Side-chain edits in a minibinder against a HicB family protein

The target is a HicB family protein, and the binder is a 93-residue minibinder.

Target sequence: MKYKYIVYVDDNFHFQDETERYRVGEFDSCDEALTVCKEIVDEYFERLEKGKSSFKELWDGYMLYGEDPFISTSDPECKFSAWDYAKERCMEFANQERPAD

Starting binder sequence: NILEIYRLVRRARMDIIMSKDPKKEAEKQAEIMEKKFDELEKLLEKLAKTDEEAKEELKQLRLQRRRFRQFIQMVKFNKEFRERLKKFREALQ

Backbone model:
């Protein structure tokens, strides 16, 4: 194997004093690790209905109740931002507030 | 496997967060998840005697179990937290 890809999660629950992240697993490729990270973020959205909430409501909820996965690796080409991914998902679920033109 | 437990924990938390009665839902989900934690923990304890990967998985399972119990306690005994859940649910449903 050329590189290791370990997925960890920092939780977003601000009411907890727990600082310990949890280890999801070790993967053989960036693509496997990316898939796992995206699945973790996507689970926040599974019960949400598209078009019902504003972006701000969705994002604030993710920041309170979502999980923040990341990939620990020495592969410089393997990058993932849970916040960027979650923002894109929030935009997909947000109601249409910009018809104005 | 441990990946499935992570998924079940995340689903249980969201079911509680989105529930009209989070305290009652927390009691239900705690009962369900404790059985699943017990089953996997017993299996991993046996495997961890000779398997380094199982030792790591057991450590992570126990961490998840502790965190889940902390979440359940927050829902059951913290009124301010339950009020925040109500506002969140009303905003998104």
């Amino acid at each position: 194997m050329k590189y290791k890809y370990i997925v960890y999660v920092d939780d977003n629950f601000h009411f907890q004093d727990e600082t310990e992240r949890y280890r999801v697993g070790e993967f053989d490729s960036c693509d496997e690790a990316l898939t796992v990270c995206k699945e973790i973020v996507d689970e926040y959205f599974e019960r949400l209905e598209k078009g019902k909430s504003s972006f701000k409501e969705l994002w604030d909820g993710y920041m309170l109740y979502g999980e923040d996965p990341f990939i620990s690796t020495s592969d410089p080409e393997c990058k993932f931002s849970a916040w960027d991914y979650a923002k894109e998902r929030c935009m997909e679920f947000a109601n249409q507030e910009r018809p104005a033109d | 496997n441990i990946l499935e437990i992570y998924r079940l924990v995340r689903r249980a938390r969201m079911d509680i967060i989105m529930s009209k009665d989070p305290k009652k839902e927390a009691e239900k989900q705690a009962e369900i998840m404790e059985k699943k934690f017990d089953e996997l923990e017993k299996l991993l304890e046996k495997l961890a005697k000779t398997d380094e990967e199982a030792k790591e998985e057991l450590k992570q399972l126990r961490l998840q179990r502790r965190r889940f119990r902390q979440f359940i306690q927050m829902v059951k005994f913290n009124k301010e937290f339950r009020e925040r859940l109500k506002k969140f649910r009303e905003a998104l449903q």

All structures here are computer models, and the effects on binding are predictions that no experiment has tested.

The first mutant carries M18L, in helix 1 of the binder, where Met18 rests against the target's Leu48. Predicted binding is improved over the starting design. Leucine keeps that contact and also lies against the target's Arg47, so a branched, less flexible side chain may fit this loop more snugly. The mutant becomes the reference, the best design so far, on which further edits are made.

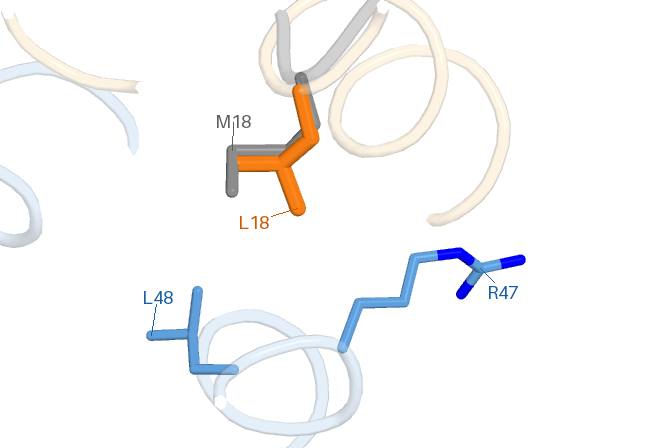
M18L beside the target's Arg47 and Leu48, with the old side chain in gray, the new one in orange and target residues in blue. Here and below, any dashes link polar atoms that lie close in one sampled model; the text counts only contacts that most of the models share.

In helix 3, Q60L replaces a glutamine that lies against the target's Arg23 and hydrogen bonds to its backbone. Predicted binding is greatly reduced. Leucine only grazes Arg23 and has no polar group to offer the backbone, which suggests that the hydrogen bond matters. Gln60 stays.

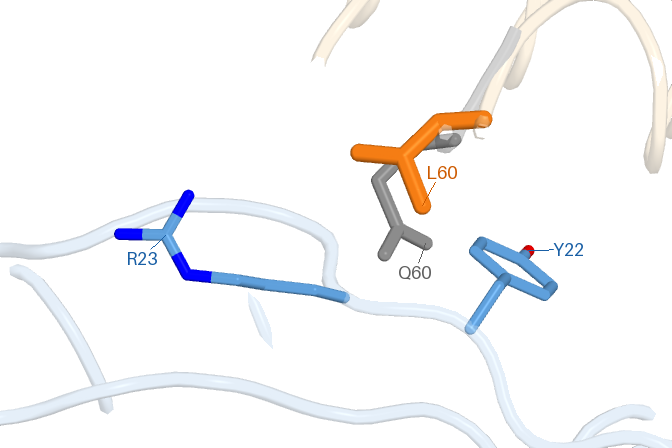
Q60L with the target's Tyr22 and Arg23.

The next mutant combines L3R and Y6Q in helix 1. Leu3 touches the target's Val24, while Tyr6 contacts Tyr22 and Val24 and hydrogen bonds to the Arg23 backbone. The pair improves predicted binding. Arg3 stretches across the target's Val24 and Phe27, and Gln6 retains both the Tyr22 contact and the backbone bond. The binder's Arg10 also gains a hydrogen bond to the target's Tyr22. Arginine's reach and glutamine's smaller size could each help, but their shares cannot be separated. Both edits enter the reference.

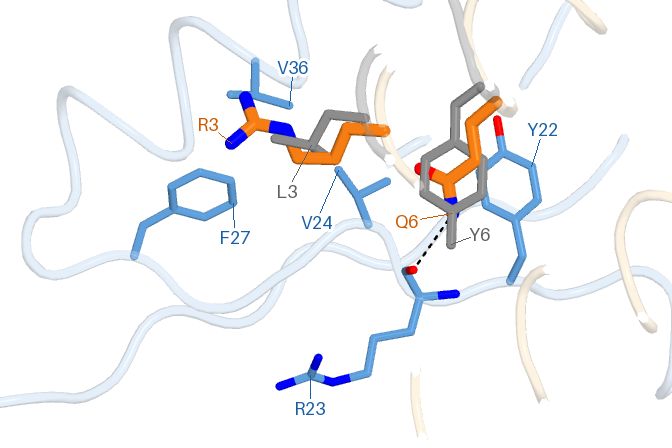
L3R and Y6Q with the target's Tyr22, Arg23, Val24, Phe27 and Val36.

Q64R alters a helix 3 glutamine that sits against the target's Tyr22. Predicted binding is reduced. The new arginine keeps that contact and forms salt bridges with the target's Asp11 and Glu67, but the binder's Arg67 loses its hold on Tyr22 and Glu67. The added arginine probably competes for partners that are already engaged, so a new salt bridge need not be a net gain. The reference keeps Gln64.

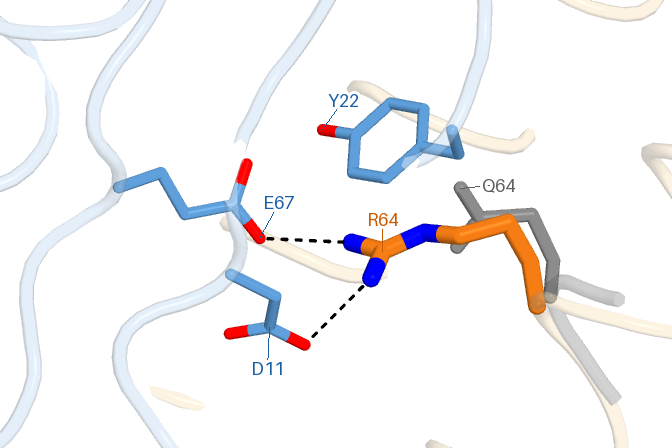
Q64R with the target's Asp11, Tyr22 and Glu67.

R13G removes a helix 1 side chain that forms salt bridges with the target's Asp11 and Glu67. Predicted binding is sharply reduced, and the model cannot place the binder on the target with any confidence. Glycine gives up the charge pairing and also tends to destabilize helices, and either effect could be responsible. Arg13 is retained.

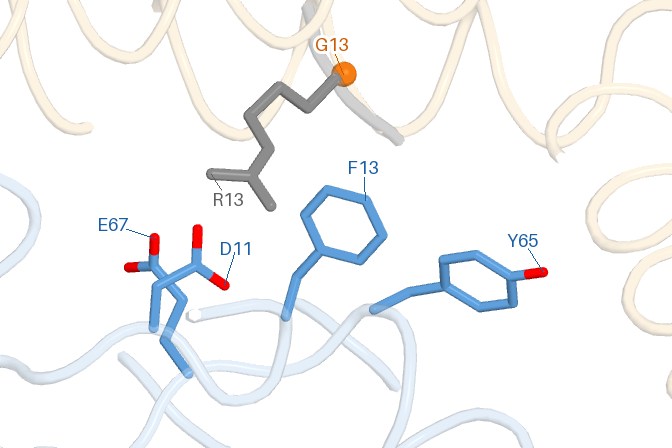
R13G, laid onto the pose of the reference, with the target's Asp11, Phe13, Tyr65 and Glu67.

Also in helix 1, D15E lengthens an acidic side chain that pairs with the target's Arg47. This leaves predicted binding essentially unchanged. Glutamate preserves the salt bridge and adds some packing against Arg47, so the site appears to accept an acid of either length. The reference continues with Asp15.

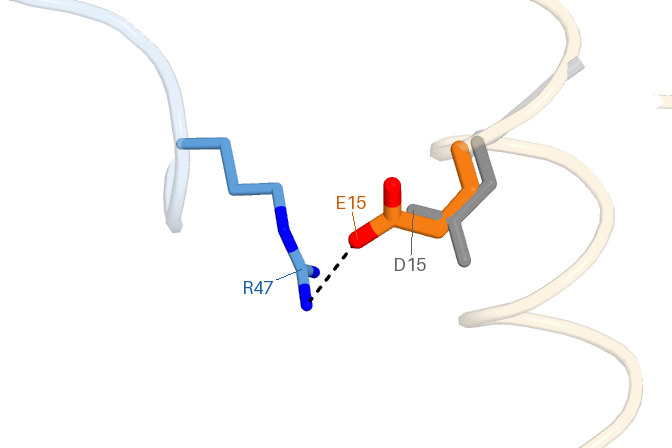
D15E with the target's Arg47.

L63K and R67V come together in helix 3. Leu63 touches the target's Glu20 and Tyr22. Arg67 forms salt bridges with the target's Asp11 and Glu67, hydrogen bonds to the Glu20 backbone and leans on Tyr22. In this mutant, predicted binding is much reduced. Lys63 still touches Tyr22 and bonds to the backbone of the target's Arg21, whereas Val67 merely rests against Glu20. The loss of the arginine's polar network is a likely cause, although the lysine may contribute. Neither edit is kept.

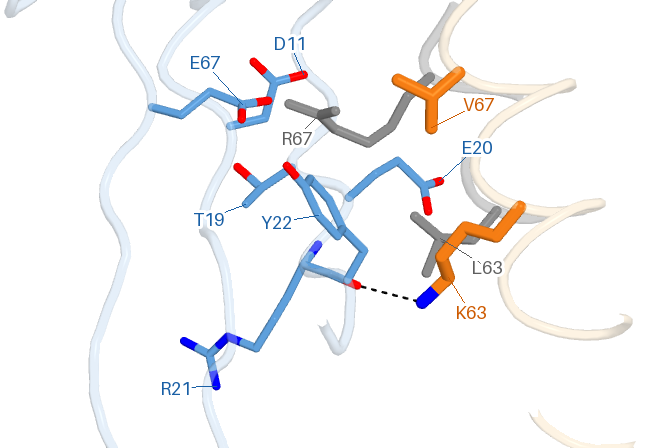
L63K and R67V with the target's Asp11, Glu20, Arg21, Tyr22 and Glu67.

Another helix 3 mutant pairs Q60W with Q64I, replacing the glutamine that bonds to the target's Arg23 backbone and the one that contacts Tyr22. The result is a large reduction in predicted binding. Both new side chains lie against Tyr22, and Trp60 touches Arg23 too, but the backbone bond is gone and the binder's Leu63 loses contact with Tyr22. Together with Q60L, this suggests that hydrophobic contact is a poor substitute for the Gln60 bond, though the effect of Ile64 is not isolated. Both glutamines remain.

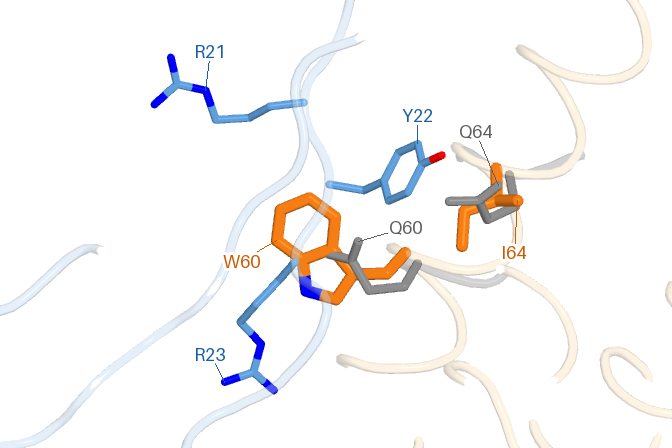
Q60W and Q64I with the target's Arg21, Tyr22 and Arg23.

In helix 4, F81E puts an acid in place of a phenylalanine that touches the target's Phe13 and Tyr65. Predicted binding is improved. Glu81 gives up Phe13 but stays against Tyr65 and hydrogen bonds to it. Farther along the binder, Leu92 gains contact with the target's Leu58 and Gln93 makes a backbone hydrogen bond to Lys52, while Phe88 loses Tyr44. A carboxylate suits a tyrosine hydroxyl, and the benefit may come from that bond or from a small resettling of the helix. Glu81 joins the reference.

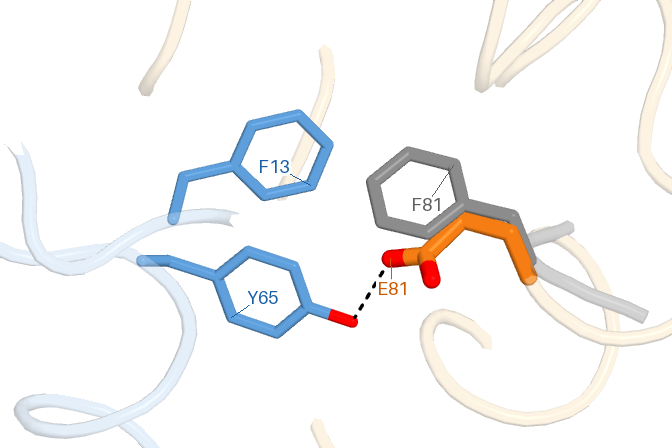
F81E with the target's Phe13 and Tyr65.

The following mutant carries R67Y in helix 3 and A91Y in helix 4. Arg67 pairs with the target's Asp11 and Glu67 and contacts Tyr22, while Ala91 touches the target's Glu57 and bonds through its backbone to Ser53. Predicted binding is strongly reduced. Tyr67 meets Glu20 and the Arg21 backbone but cannot form salt bridges. Tyr91 keeps the Glu57 contact and bonds to the target's Asp60 instead of Ser53, and the binder's Glu81 comes away from Tyr65. The missing charge at position 67 is again a plausible cause, but changes at helix 4 could matter too. Both edits are dropped.

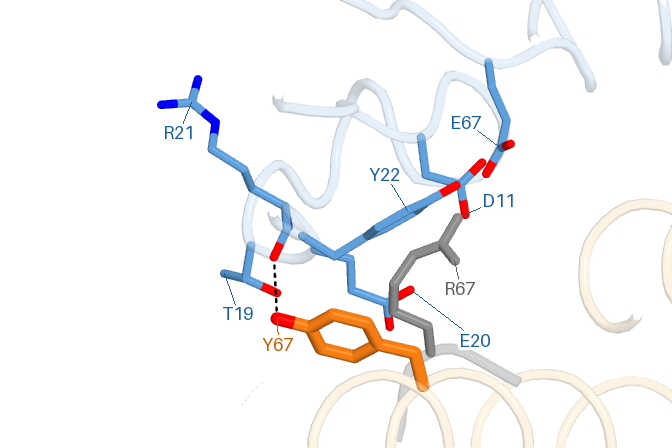
R67Y with the target's Asp11, Glu20, Arg21, Tyr22 and Glu67.

Q6M changes the helix 1 glutamine that touches the target's Tyr22 and hydrogen bonds to the Arg23 backbone. Here predicted binding is greatly reduced. Methionine lies against Tyr22 and Val24 but makes no backbone bond. The original tyrosine and the glutamine both supply that bond, so it probably counts for more than nonpolar contact at this position. Gln6 is kept.

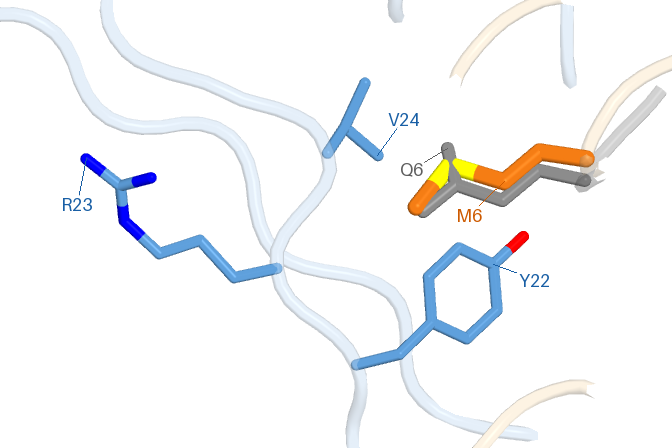
Q6M with the target's Tyr22, Arg23 and Val24.

R7Q and R67E replace two arginines at once. Arg7, in helix 1, only brushes the target's Glu43, and Arg67 is salt-bridged to the target's Asp11 and Glu67 beside Tyr22. Predicted binding is reduced by a wide margin. Gln7 touches and hydrogen bonds to Glu43, but the binder's new glutamate sits close to the target's Asp11 and Glu20, where like charges should repel. This fits the other mutants lacking Arg67, though each carries a second edit that may share the cost. The reference keeps both arginines.

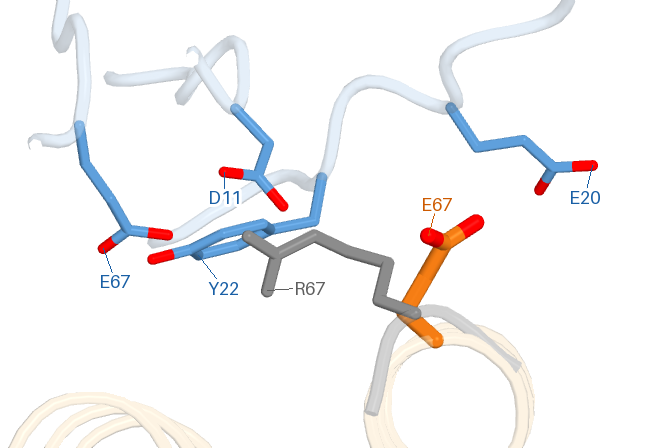
R67E with the target's Asp11, Glu20, Tyr22 and Glu67.

R7V changes Arg7 alone, with its marginal contact to the target's Glu43. A large reduction in predicted binding follows. Valine makes no lasting contact with the target, and so small a change in contacts does not explain the result. Arginine may provide longer-range attraction to the acidic surface, which both valine and glutamine would lack, and valine is also less suited to a helix. Arg7 stays.

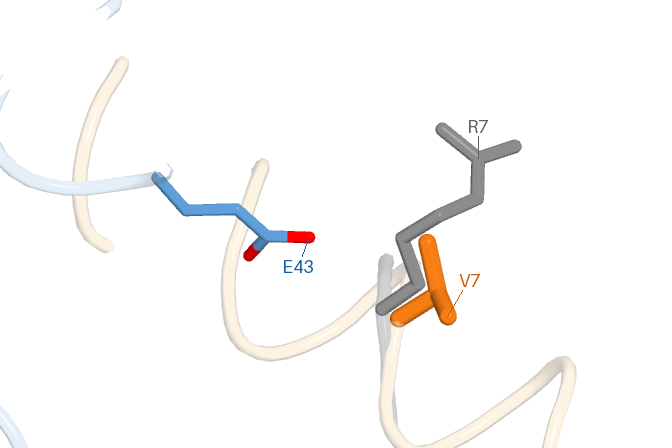
R7V with the target's Glu43.

In helix 4, L85Q and F88W replace a leucine that touches the target's Tyr65 and a phenylalanine that covers Gly61 and Tyr65. Predicted binding is about the same as for the reference. Gln85 still meets Tyr65, while Trp88 keeps the old contacts, reaches the target's Tyr44 and hydrogen bonds to the Glu57 backbone. Meanwhile the binder's Leu92 loses the target's Leu48, Glu81 no longer packs against Tyr65, and the backbone bond to Ser53 shifts from Ala91 to Leu92. Gains and losses may cancel, and the edits are not carried forward.

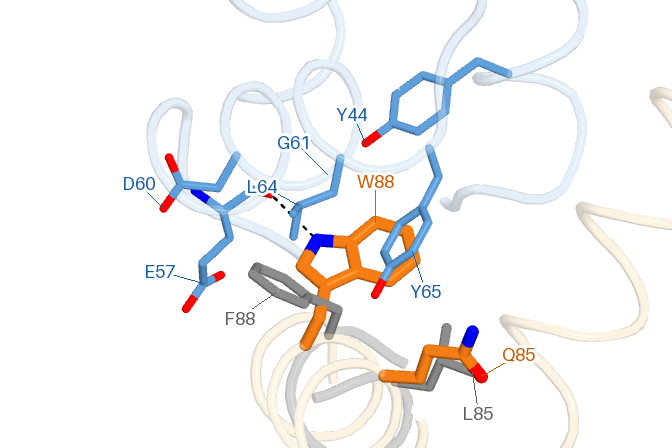
L85Q and F88W with the target's Tyr44, Glu57, Gly61 and Tyr65.

R3E reverses the charge of the helix 1 residue that lies across the target's Val24 and Phe27. The edit greatly reduces predicted binding. Glutamate loses Phe27 and scarcely reaches Val24. It probably covers this nonpolar patch less well than arginine or the original leucine, and its charge may be unwelcome near the target's Glu26. Arg3 remains.

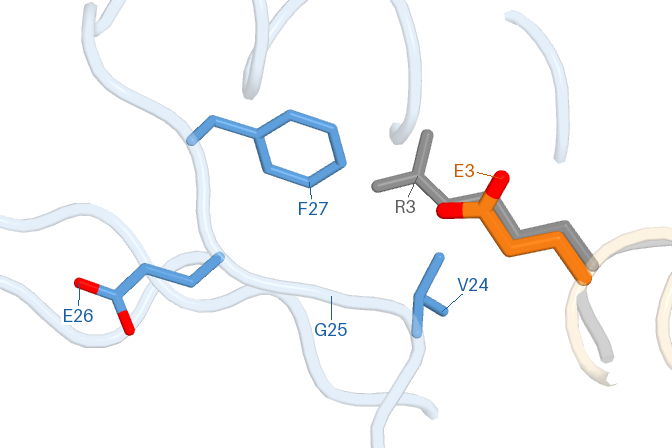
R3E with the target's Val24, Gly25, Glu26 and Phe27.

I17L and L63I exchange one branched side chain for another in helices 1 and 3. Ile17 contacts the target's Tyr65, and Leu63 contacts Glu20, Arg21 and Tyr22. With these edits, predicted binding is improved. Leu17 stays on Tyr65, and Ile63 keeps Glu20 and Tyr22. In helix 4, Phe88 regains the target's Tyr44 and Leu92 picks up Glu57. A subtly better fit of shapes is plausible, but the contacts do not show which edit is responsible. Both pass into the reference.

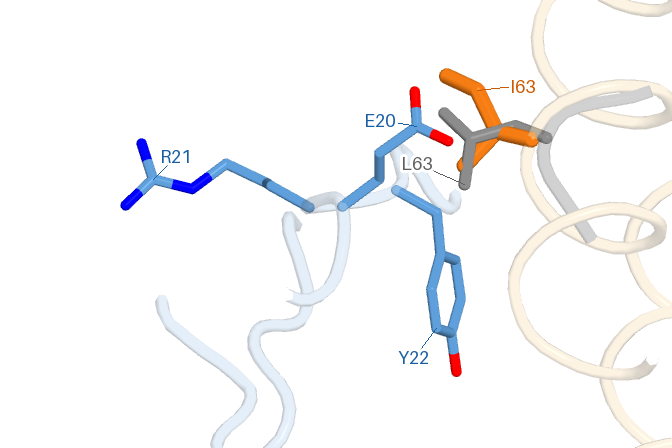
L63I with the target's Glu20, Arg21 and Tyr22.

R10Q shortens a helix 1 side chain that forms a salt bridge with the target's Glu43, hydrogen bonds to Tyr22 and lies against Ile40 and Glu67. Predicted binding is sharply reduced. Gln10 retains only the Glu67 contact. Neighboring binder residues find new polar partners, but Arg3 leaves the target's Phe27 and Gln6 loses its bond to the Arg23 backbone. Arginine's length and charge seem to hold this part of helix 1 in position, and Arg10 is retained.

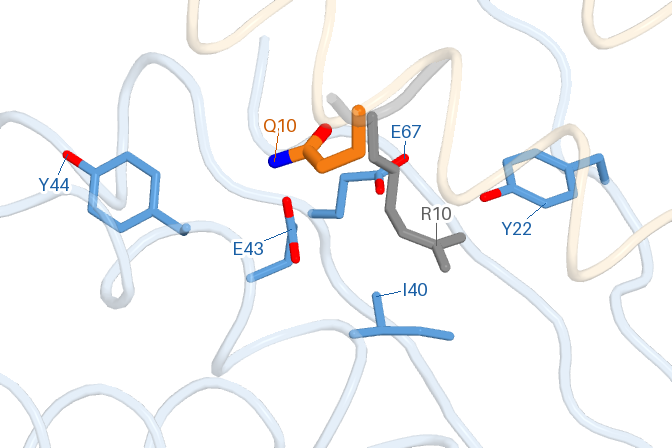
R10Q with the target's Tyr22, Ile40, Glu43, Tyr44 and Glu67.

The best design overall carries L3R, Y6Q, I17L, M18L, L63I and F81E. Its interface is modeled with confidence, and its predicted binding is greatly improved over the starting design.

Final binder sequence: NIREIQRLVRRARMDILLSKDPKKEAEKQAEIMEKKFDELEKLLEKLAKTDEEAKEELKQLRIQRRRFRQFIQMVKFNKEERERLKKFREALQ

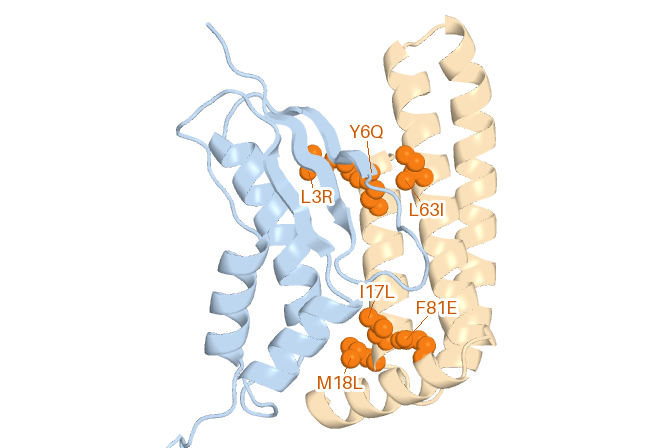
The final complex, with the target in pale blue, the binder in pale orange and side chains that differ from the start as orange spheres.

Against this target, the predictions favor a binder that meets the acidic residues with arginines: Arg13 and Arg67 for the target's Asp11 and Glu67, and Arg10 for its Glu43. They also favor Arg7 nearby, despite its slight contact, and Arg3 over the target's Val24 and Phe27. Binder positions 6 and 60 call for side chains that can hydrogen bond to the target's Arg23 backbone, and glutamine serves at both.

Around these polar contacts, the preferred binder residues are branched and nonpolar, with Leu17 on the target's Tyr65, Leu18 at Arg47 and Ile63 on Tyr22. Either acid at position 15 can pair with Arg47. In helix 4, the models favor Glu81 bonded to the target's Tyr65, and the best design keeps an aromatic ring at position 88 over Tyr44, Gly61 and Tyr65, with Leu92 against Leu48 and Leu58. The predictions argue against removing or reversing the positive charges, trading the backbone hydrogen bonds for hydrophobic contact, or adding an arginine at position 64 to compete for acids that already have partners.